Interviewer: The target is a DUF6973 domain-containing protein from Flavobacteriaceae, with this sequence: MVIPTIIATKNCIRISDHYFPNLHHLNNSSNAFRHALWNILLTKEAYQWNKDFNEALQWAKTITDWHEEFSPNKPLERAMDLHNNAYGRTFVHKMFKRNNIIETDSEKLAKELLPFLTTSKKVSNLNELRTLKNQLVHLI

The starting minibinder is: SLSEEERREAMLALIAMALMAVIQSFFGGGSDRDADETPEERRERRRRLLEILDVLEEAAEEVE

Predicted structure:
């Protein structure tokens, strides 16, 4: 899984820099996009590697949970990142469930995700975050 | 002396560790959210980290 993880990470960074240069490192909606996209691309690359979709989803969760566990983030920031990570995995899961196919073009996947950035919800505390489903979230 | 399989496993572990360090640098909250870095310096650091990822990919392909 090392090679799929490298490829997904490279493409996530390149695409996020393309759409949101110097913005996606903040706790805003473009950062929400980056986290969701990373999970989408991790799942897609892992699936292309071994053709086991459930394993691919679990791999994306394992990597991104690991990253969040070892990141020196404030509790709300970590919860936001975990929420947006899960959003990305749900996004690609829904795509796969339609016809057992995942789009293989990373740029096209990013373009399909991009409209949902506009519905990202600004949250101020964990209680607000816990009430939200099926949408991206941001702090600023 | 290490067997060929043991050497291969050690190389993959080192590549994985380097990959995790790069991930922390790109997606890390604290240091990447530091206001001291100019936009130009941030983009250049990301370019260098992407180059490291290219090297790691090539190394992983040679081992796997």
């Amino acid at each position: 899984m090392v090679i799929p993880t490298i490829i997904a990470t490279k493409n996530c960074i390149r695409i996020s820099d393309h759409y949101f240069p110097n913005l996606h490192h903040l706790n805003n909606s473009s950062n929400a996009f980056r986290h969701a996209l990373w999970n989408i691309l991790l799942t897609k690359e892992a699936y292309q590697w071994n053709k086991d979709f459930n394993e691919a989803l679990q791999w994306a969760k394992t990597i991104t949970d690991w990253h969040e566990e070892f990141s020196p983030n404030k509790p709300l920031e970590r919860a936001m990142d975990l929420h947006n990570n899960a959003y990305g995995r749900t996004f690609v899961h829904k795509m796969f469930k339609r016809n057992n196919i995942i789009e293989t073009d990373s740029e096209k996947l990013a373009k399909e995700l991009l409209p949902f950035l506009t519905t990202s919800k600004k949250v101020s505390n964990l209680n607000e975050l816990r009430t939200l489903k099926n949408q991206l979230v941001h702090l600023i | 002396s290490l067997s060929e399989e043991e050497r291969r496993e050690a190389m993959l572990a080192l590549i994985a560790m380097a990959l995790m360090a790069v991930i922390q640098s790109f997606f890390g909250g604290g240091s990447d959210r530091d206001a001291d870095e100019t936009p130009e310096e941030r983009r250049e650091r990301r370019r260098r980290l992407l180059e490291i990822l290219d090297v790691l990919e090539e190394a992983a392909e040679e081992v796997e």

Designer: Every structure and binding effect we discuss is a computational prediction rather than a measurement.

Interviewer: With Leu50Lys + Glu64Asp, would the binder hold the target more firmly?

Designer: No, it is predicted to hold about as firmly. Leu50, on the binder's third helix, lies against target Lys10, Ile13 and Arg14. Lysine trades that packing for a salt bridge to target Asp17, perhaps an even exchange, while the terminal Asp64 settles against target Ile3. The starting design remains the template, the one we build on.

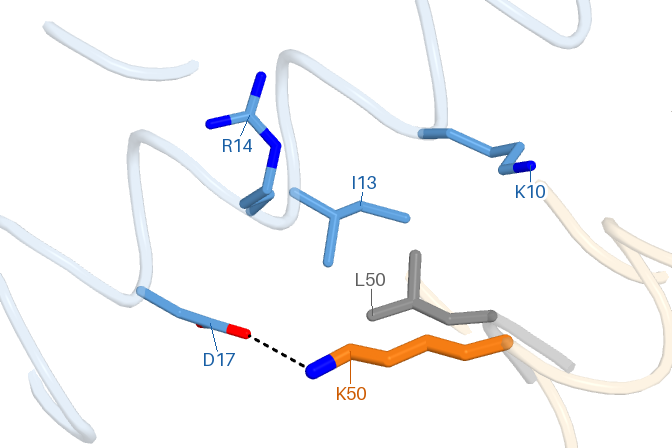
Leu50Lys near target Lys10, Ile13, Arg14 and Asp17, with the old side chain gray, the new one orange and target residues blue. Each close-up shows one of several predicted models, with close polar atoms joined by dashes; a bond that most other predictions lack is treated as absent in the text.

Interviewer: Does the Arg42Asn + Leu50Glu variant bind less well than the template?

Designer: Yes, less well in the prediction. Asn42 only grazes target His25, where arginine rests. Glu50 gives up the leucine's packing and puts a negative charge near target Asp17, which probably repels it. Binder Asp54 also loses its salt bridge to target Arg14.

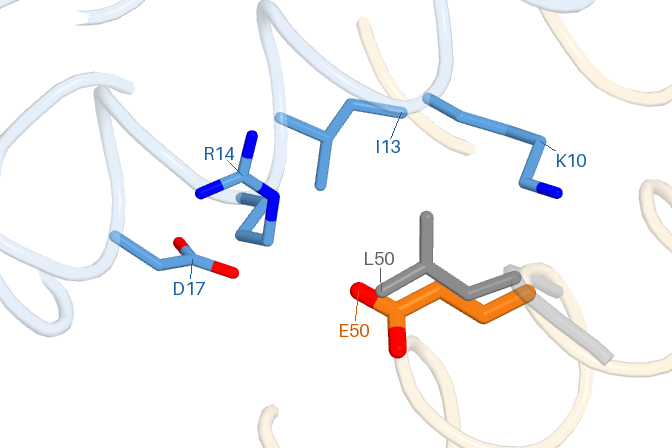
Leu50Glu beside target Lys10, Ile13, Arg14 and Asp17.

Interviewer: Does Phe26Tyr + Ser31Arg cost us any binding?

Designer: No, it gains predicted binding and becomes the template. On the first helix, Tyr26 keeps the contact with target Ile13, adds one with Arg34 and hydrogen-bonds to Asp17. On the second, Arg31 reaches what serine does not, hydrogen-bonding to target Asn27 and pairing with the acidic Glu77 and Asp81. Either change could be responsible.

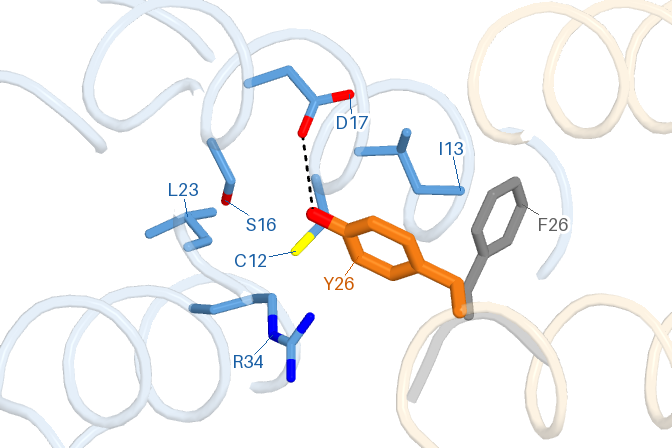
Phe26Tyr among target residues including Ile13, Asp17 and Arg34.

Interviewer: Is binding preserved, improved or reduced following Ile23Tyr + Glu57Trp?

Designer: Greatly reduced, by prediction, and the binder cannot be placed reliably. In the template, Ile23 nestles against target Trp38 and His67, and Glu57 pairs with target Lys10. A bulky ring may not fit at 23, and tryptophan cannot supply the charge at 57.

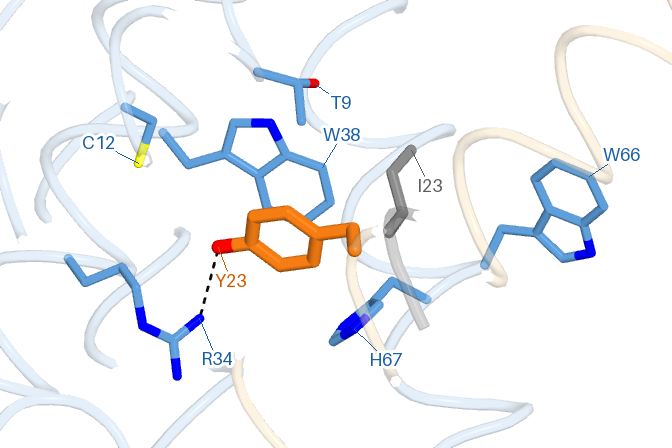
Ile23Tyr with target residues including Trp38, Trp66 and His67.

Interviewer: Would Leu19Ile + Gln24Leu + Phe27Val + Leu53Val give a firmer hold?

Designer: No, the expected hold is far weaker, with no trustworthy pose. Binder Phe27 normally touches target Cys12, Arg34, Trp38 and His67, a span valine probably cannot cover. Leucine also lacks the amide that Gln24 offers target His67. The four effects cannot be separated.

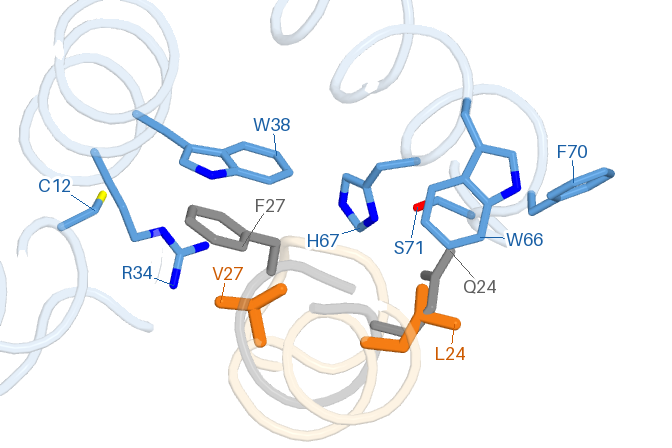
Phe27Val and Gln24Leu, laid onto the earlier design's pose, near target Arg34, Trp38, Trp66 and His67.

Interviewer: Does Leu19Val + Ala60Ile bind less well than the template?

Designer: Yes, far less well, as modelled. The shorter Val19 keeps target Ile6 but loses Thr5, while Ile60 touches target Val2 as well as Ile3. Binder Ile23, Gln24 and Tyr26 each lose a contact, so the pair may disturb how the first helix sits.

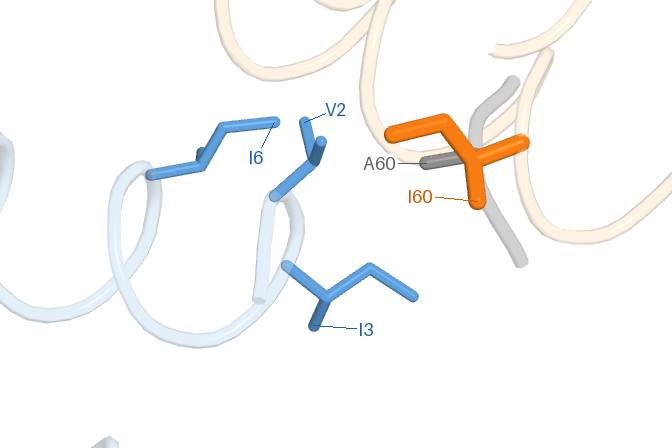
Ala60Ile beside target Val2, Ile3 and Ile6.

Interviewer: Is there a cost to Leu19Val + Gln24Ile + Arg31Val + Asp32Arg?

Designer: Yes, predicted binding drops. Val19 again loses target Thr5, and Ile24 forfeits the hydrogen bond to target His67. Val31 swaps the arginine's polar network for contact with target His25. Binder Arg32 and Arg33 take over the salt bridges to target Asp81 and Glu77, apparently without making up the difference.

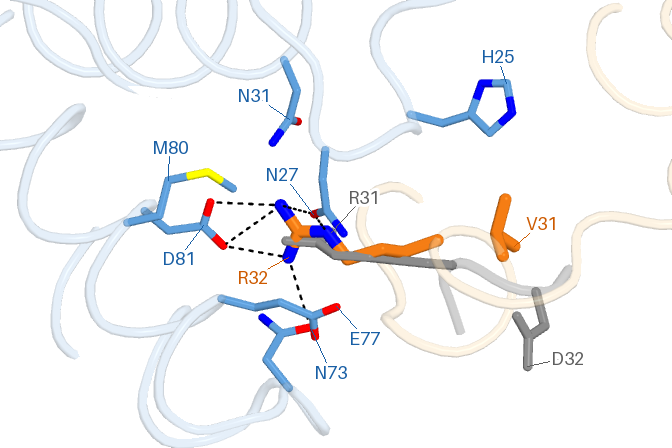
Arg31Val and Asp32Arg near target His25, Asn27, Asn73, Glu77 and Asp81.

Interviewer: Does Gly30Gln + Arg31Glu preserve, improve or reduce binding?

Designer: It improves computed binding, and both changes enter the template. The contacts do not explain why: neither new residue touches the target steadily, Arg31's salt bridges vanish, and the only addition is binder Glu64 against target Ile3. Replacing a flexible glycine might steady the second helix, but that is conjecture.

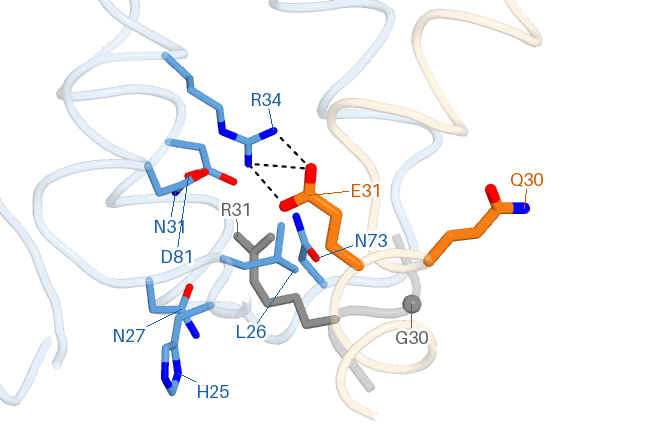
Gly30Gln and Arg31Glu near target Asn27, Arg34, Asn73 and Asp81.

Interviewer: Would the binder grip more firmly with Gln24Arg + Leu50Lys?

Designer: No, far less firmly in the model. Arg24 loses the hydrogen bond to target His67, Lys50 again trades packing for a bridge to target Asp17, and the binder shifts. Leu50Lys is tolerated in an earlier variant, so suspicion falls on Arg24, though the template differs.

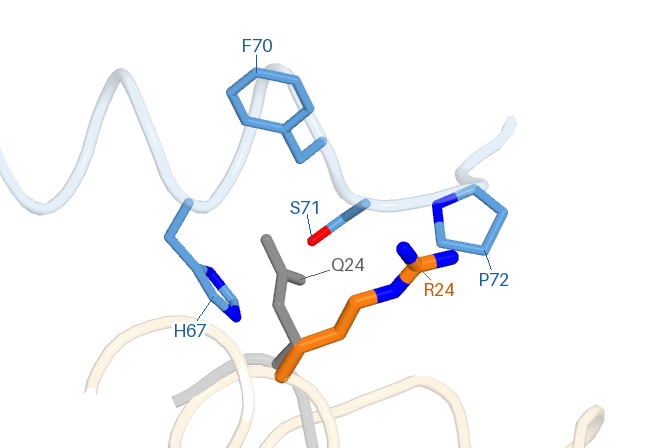
Gln24Arg beside target His67, Phe70, Ser71 and Pro72.

Interviewer: Does Gln24Phe + Tyr26Gln + Leu53Met + Glu64Gln bind less well than the template?

Designer: Yes, it is predicted to bind much less well. Phe24 merely brushes target Phe70, with no bond to His67, and Gln26 keeps target Ile13 but releases Arg34. Met53 and Gln64 retain their predecessors' contacts, which points toward the first-helix changes.

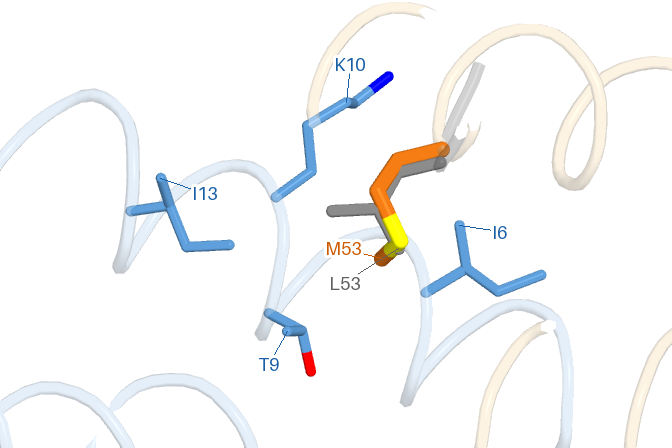
Leu53Met among target Ile6, Thr9, Lys10 and Ile13.

Interviewer: Do we give up anything with Leu19Gln + Gly28Asp?

Designer: Yes, a great deal of predicted binding. Gln19 still meets target Thr5 and Ile6, and Asp28, in a loop, hardly reaches the target. The pose moves, parting binder Ile23 from target His67 and binder Tyr26 from target Arg34. A polar amide may suit that patch poorly, or the loop may need glycine's flexibility.

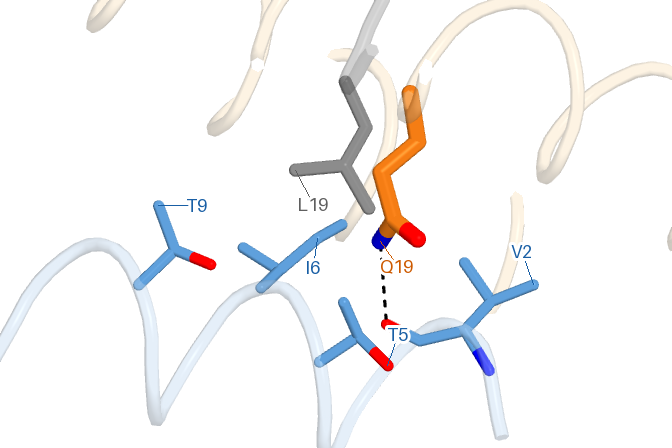
Leu19Gln beside target Val2, Thr5, Ile6 and Thr9.

Interviewer: Is binding preserved, improved or reduced after Phe27Tyr + Gly29Met?

Designer: Sharply reduced, as computed. Tyr27 keeps target Trp38 and His67 but exchanges Arg34 for His35, and Met29 finds no lasting partner. Binder Tyr26 loses its backbone hydrogen bond to target Arg34. The added hydroxyl may fit badly, though a loop glycine disappears here too.

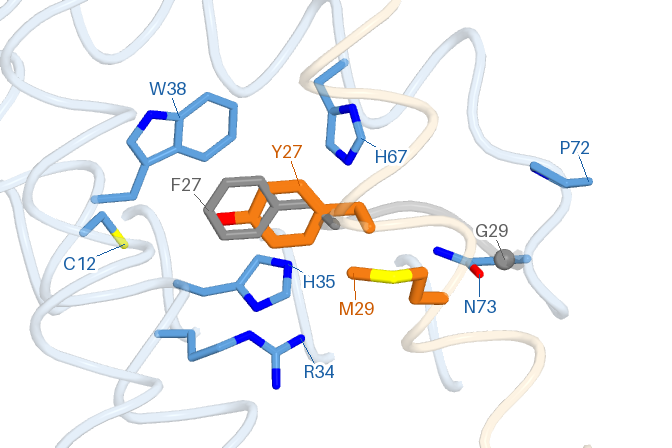
Phe27Tyr and Gly29Met near target Arg34, His35, Trp38, His67 and Asn73.

Interviewer: Would Tyr26Trp + Glu31Ser + Leu49Phe + Leu50Phe tighten the hold?

Designer: No, the modelled hold is far looser. Phe49 gains target Thr9 and Ile13, Phe50 keeps the leucine's partners, and position 31 stays unengaged. But Trp26 loses target Arg34 and the binder shifts, suggesting that three larger side chains crowd the area around target Ile13.

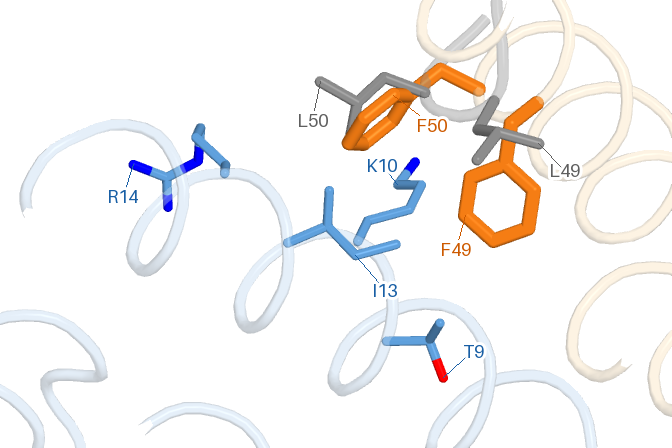
Leu49Phe and Leu50Phe beside target Thr9, Lys10, Ile13 and Arg14.

Interviewer: Does the Arg46Lys + Asp54Thr variant bind less well?

Designer: Yes, less well by prediction. Lys46 keeps the salt bridge to target Asp17 but lacks arginine's hydrogen bond to the backbone of target Pro21. Thr54 replaces a salt bridge to target Lys10 with a hydrogen bond, and losing that charge pairing may matter.

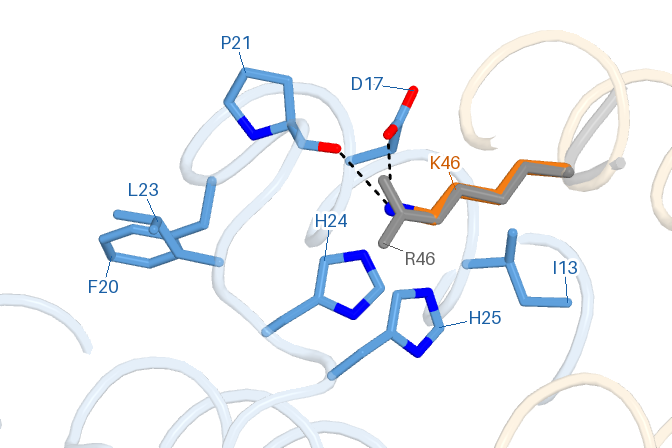
Arg46Lys with target residues including Ile13, Asp17 and Pro21.

Interviewer: Does Met20Phe + Glu31Arg + Asp34Glu + Arg46Val cost us anything?

Designer: No, predicted binding rises, and this becomes the template. Binder Phe20 lies against the aromatic target residues Trp66 and Phe70, where methionine reaches only Trp66. Arg31 again bridges to target Glu77 and Asp81, and hydrogen-bonds to Asn27 and Asn73. The longer Glu34 reaches the target's loop at Leu23, His24 and Leu26. Together these seem to outweigh Val46 losing the arginine's polar bonds, although it still touches target Asp17.

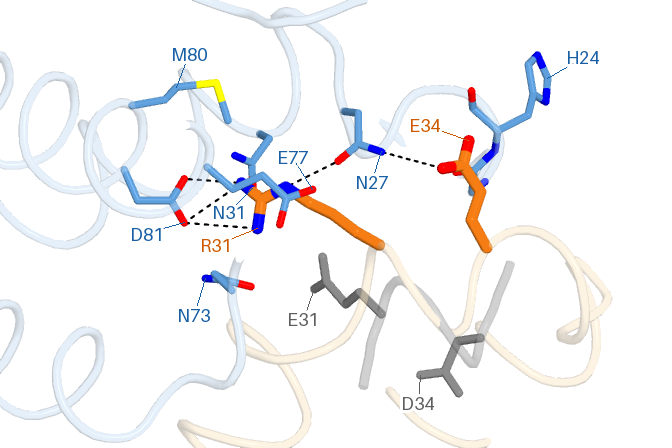
Glu31Arg and Asp34Glu near target Leu23, His24, Asn27, Glu77 and Asp81, with the old binder laid onto the new pose.

Interviewer: Does Met11Leu + Tyr26Phe + Gln30Gly + Arg31Ser leave binding preserved, improved or reduced?

Designer: Reduced, in the prediction. Ser31 abandons the arginine's network, which binder Arg33 only partly recovers at target Asn27 and Asp81. Phe26 still touches target Ile13 and Arg34, while Leu11 and Gly30 make little or no contact. The lost network is a plausible cause, but an earlier variant improves without it, so the other changes may matter.

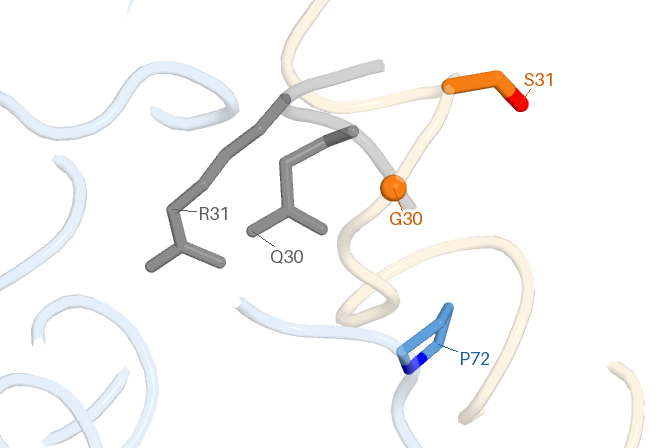
Arg31Ser and Gln30Gly with target Pro72, the old binder laid onto the new pose.

Interviewer: With Tyr26Phe + Arg31Ser + Thr38Ser + Leu50Phe, would the binder hold more firmly?

Designer: No, it is expected to hold far less firmly. The Arg31 network goes again, Phe26 loses target Arg34, and Phe50 loses target Arg14, while Ser38 has no steady partner. Both variants carrying Phe50 fare badly, hinting that it is too bulky, though neither isolates it.

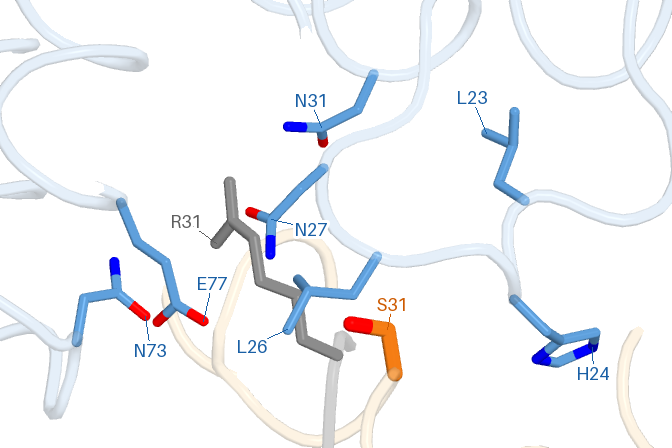
Arg31Ser near target residues including Asn27, Asn73 and Glu77.

Interviewer: Does Val22Phe + Tyr26Leu + Glu37Ile + Ala60Val bind less well than the template?

Designer: Yes, far less well by prediction, with no dependable pose to inspect. Leu26 removes the ring that meets target Ile13 and Arg34. Phe22 and Val60 add bulk near target Ile13 and Ile3, respectively, which may spoil the fit. Binder Glu37 has no steady contact to lose.

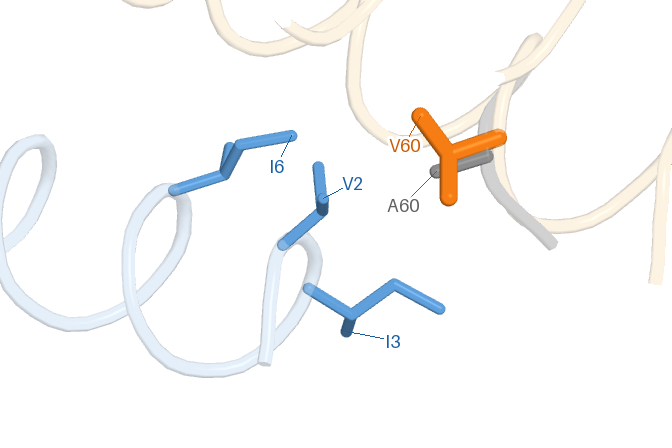
Ala60Val beside target Val2, Ile3 and Ile6.

Interviewer: Which design comes out best overall?

Designer: The one carrying Met20Phe + Phe26Tyr + Gly30Gln + Ser31Arg + Asp34Glu + Arg46Val. It is predicted to bind far better than the start, with a confidently modelled interface: SLSEEERREAMLALIAMALFAVIQSYFGGQRDREADETPEERRERVRRLLEILDVLEEAAEEVE

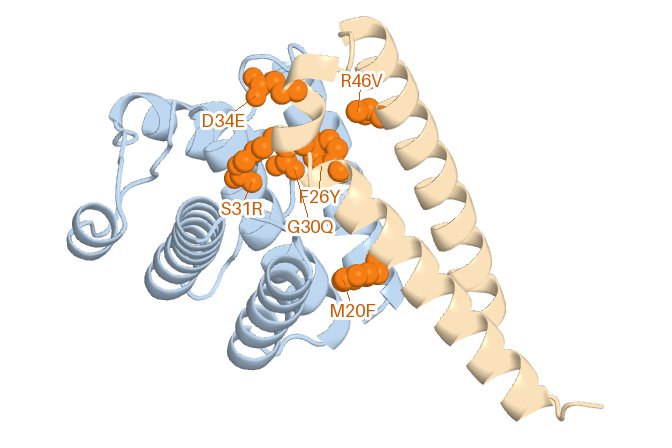
The final complex, with the target pale blue, the binder pale orange and side chains that differ from the start as orange spheres.

Interviewer: What does this target want from a binder?

Designer: The predictions favor a closely fitted, largely hydrophobic first helix: Leu19 against target Thr5 and Ile6, Phe20 against target Trp66 and Phe70, and Ile23 and Phe27 against target Trp38 and His67. Binder Gln24 supplies a hydrogen bond to that histidine, and Tyr26 spans target Ile13 and Arg34.

On the second helix, they favor glutamine at 30, glutamate at 34 reaching the target's loop, and arginine at 31 facing target Glu77 and Asp81, though that arginine is not indispensable. On the third, they favor leucines at 50 and 53, acids at 54 and 57 for target Lys10, and a small alanine at 60.

Variants fare worse in the predictions when they replace binder Leu19, Gln24, Phe27 or the glycines at 28 and 29, enlarge positions 23 or 60, or put an acid or an aromatic ring at 50. Since every variant combines changes, these preferences are inferences about each position.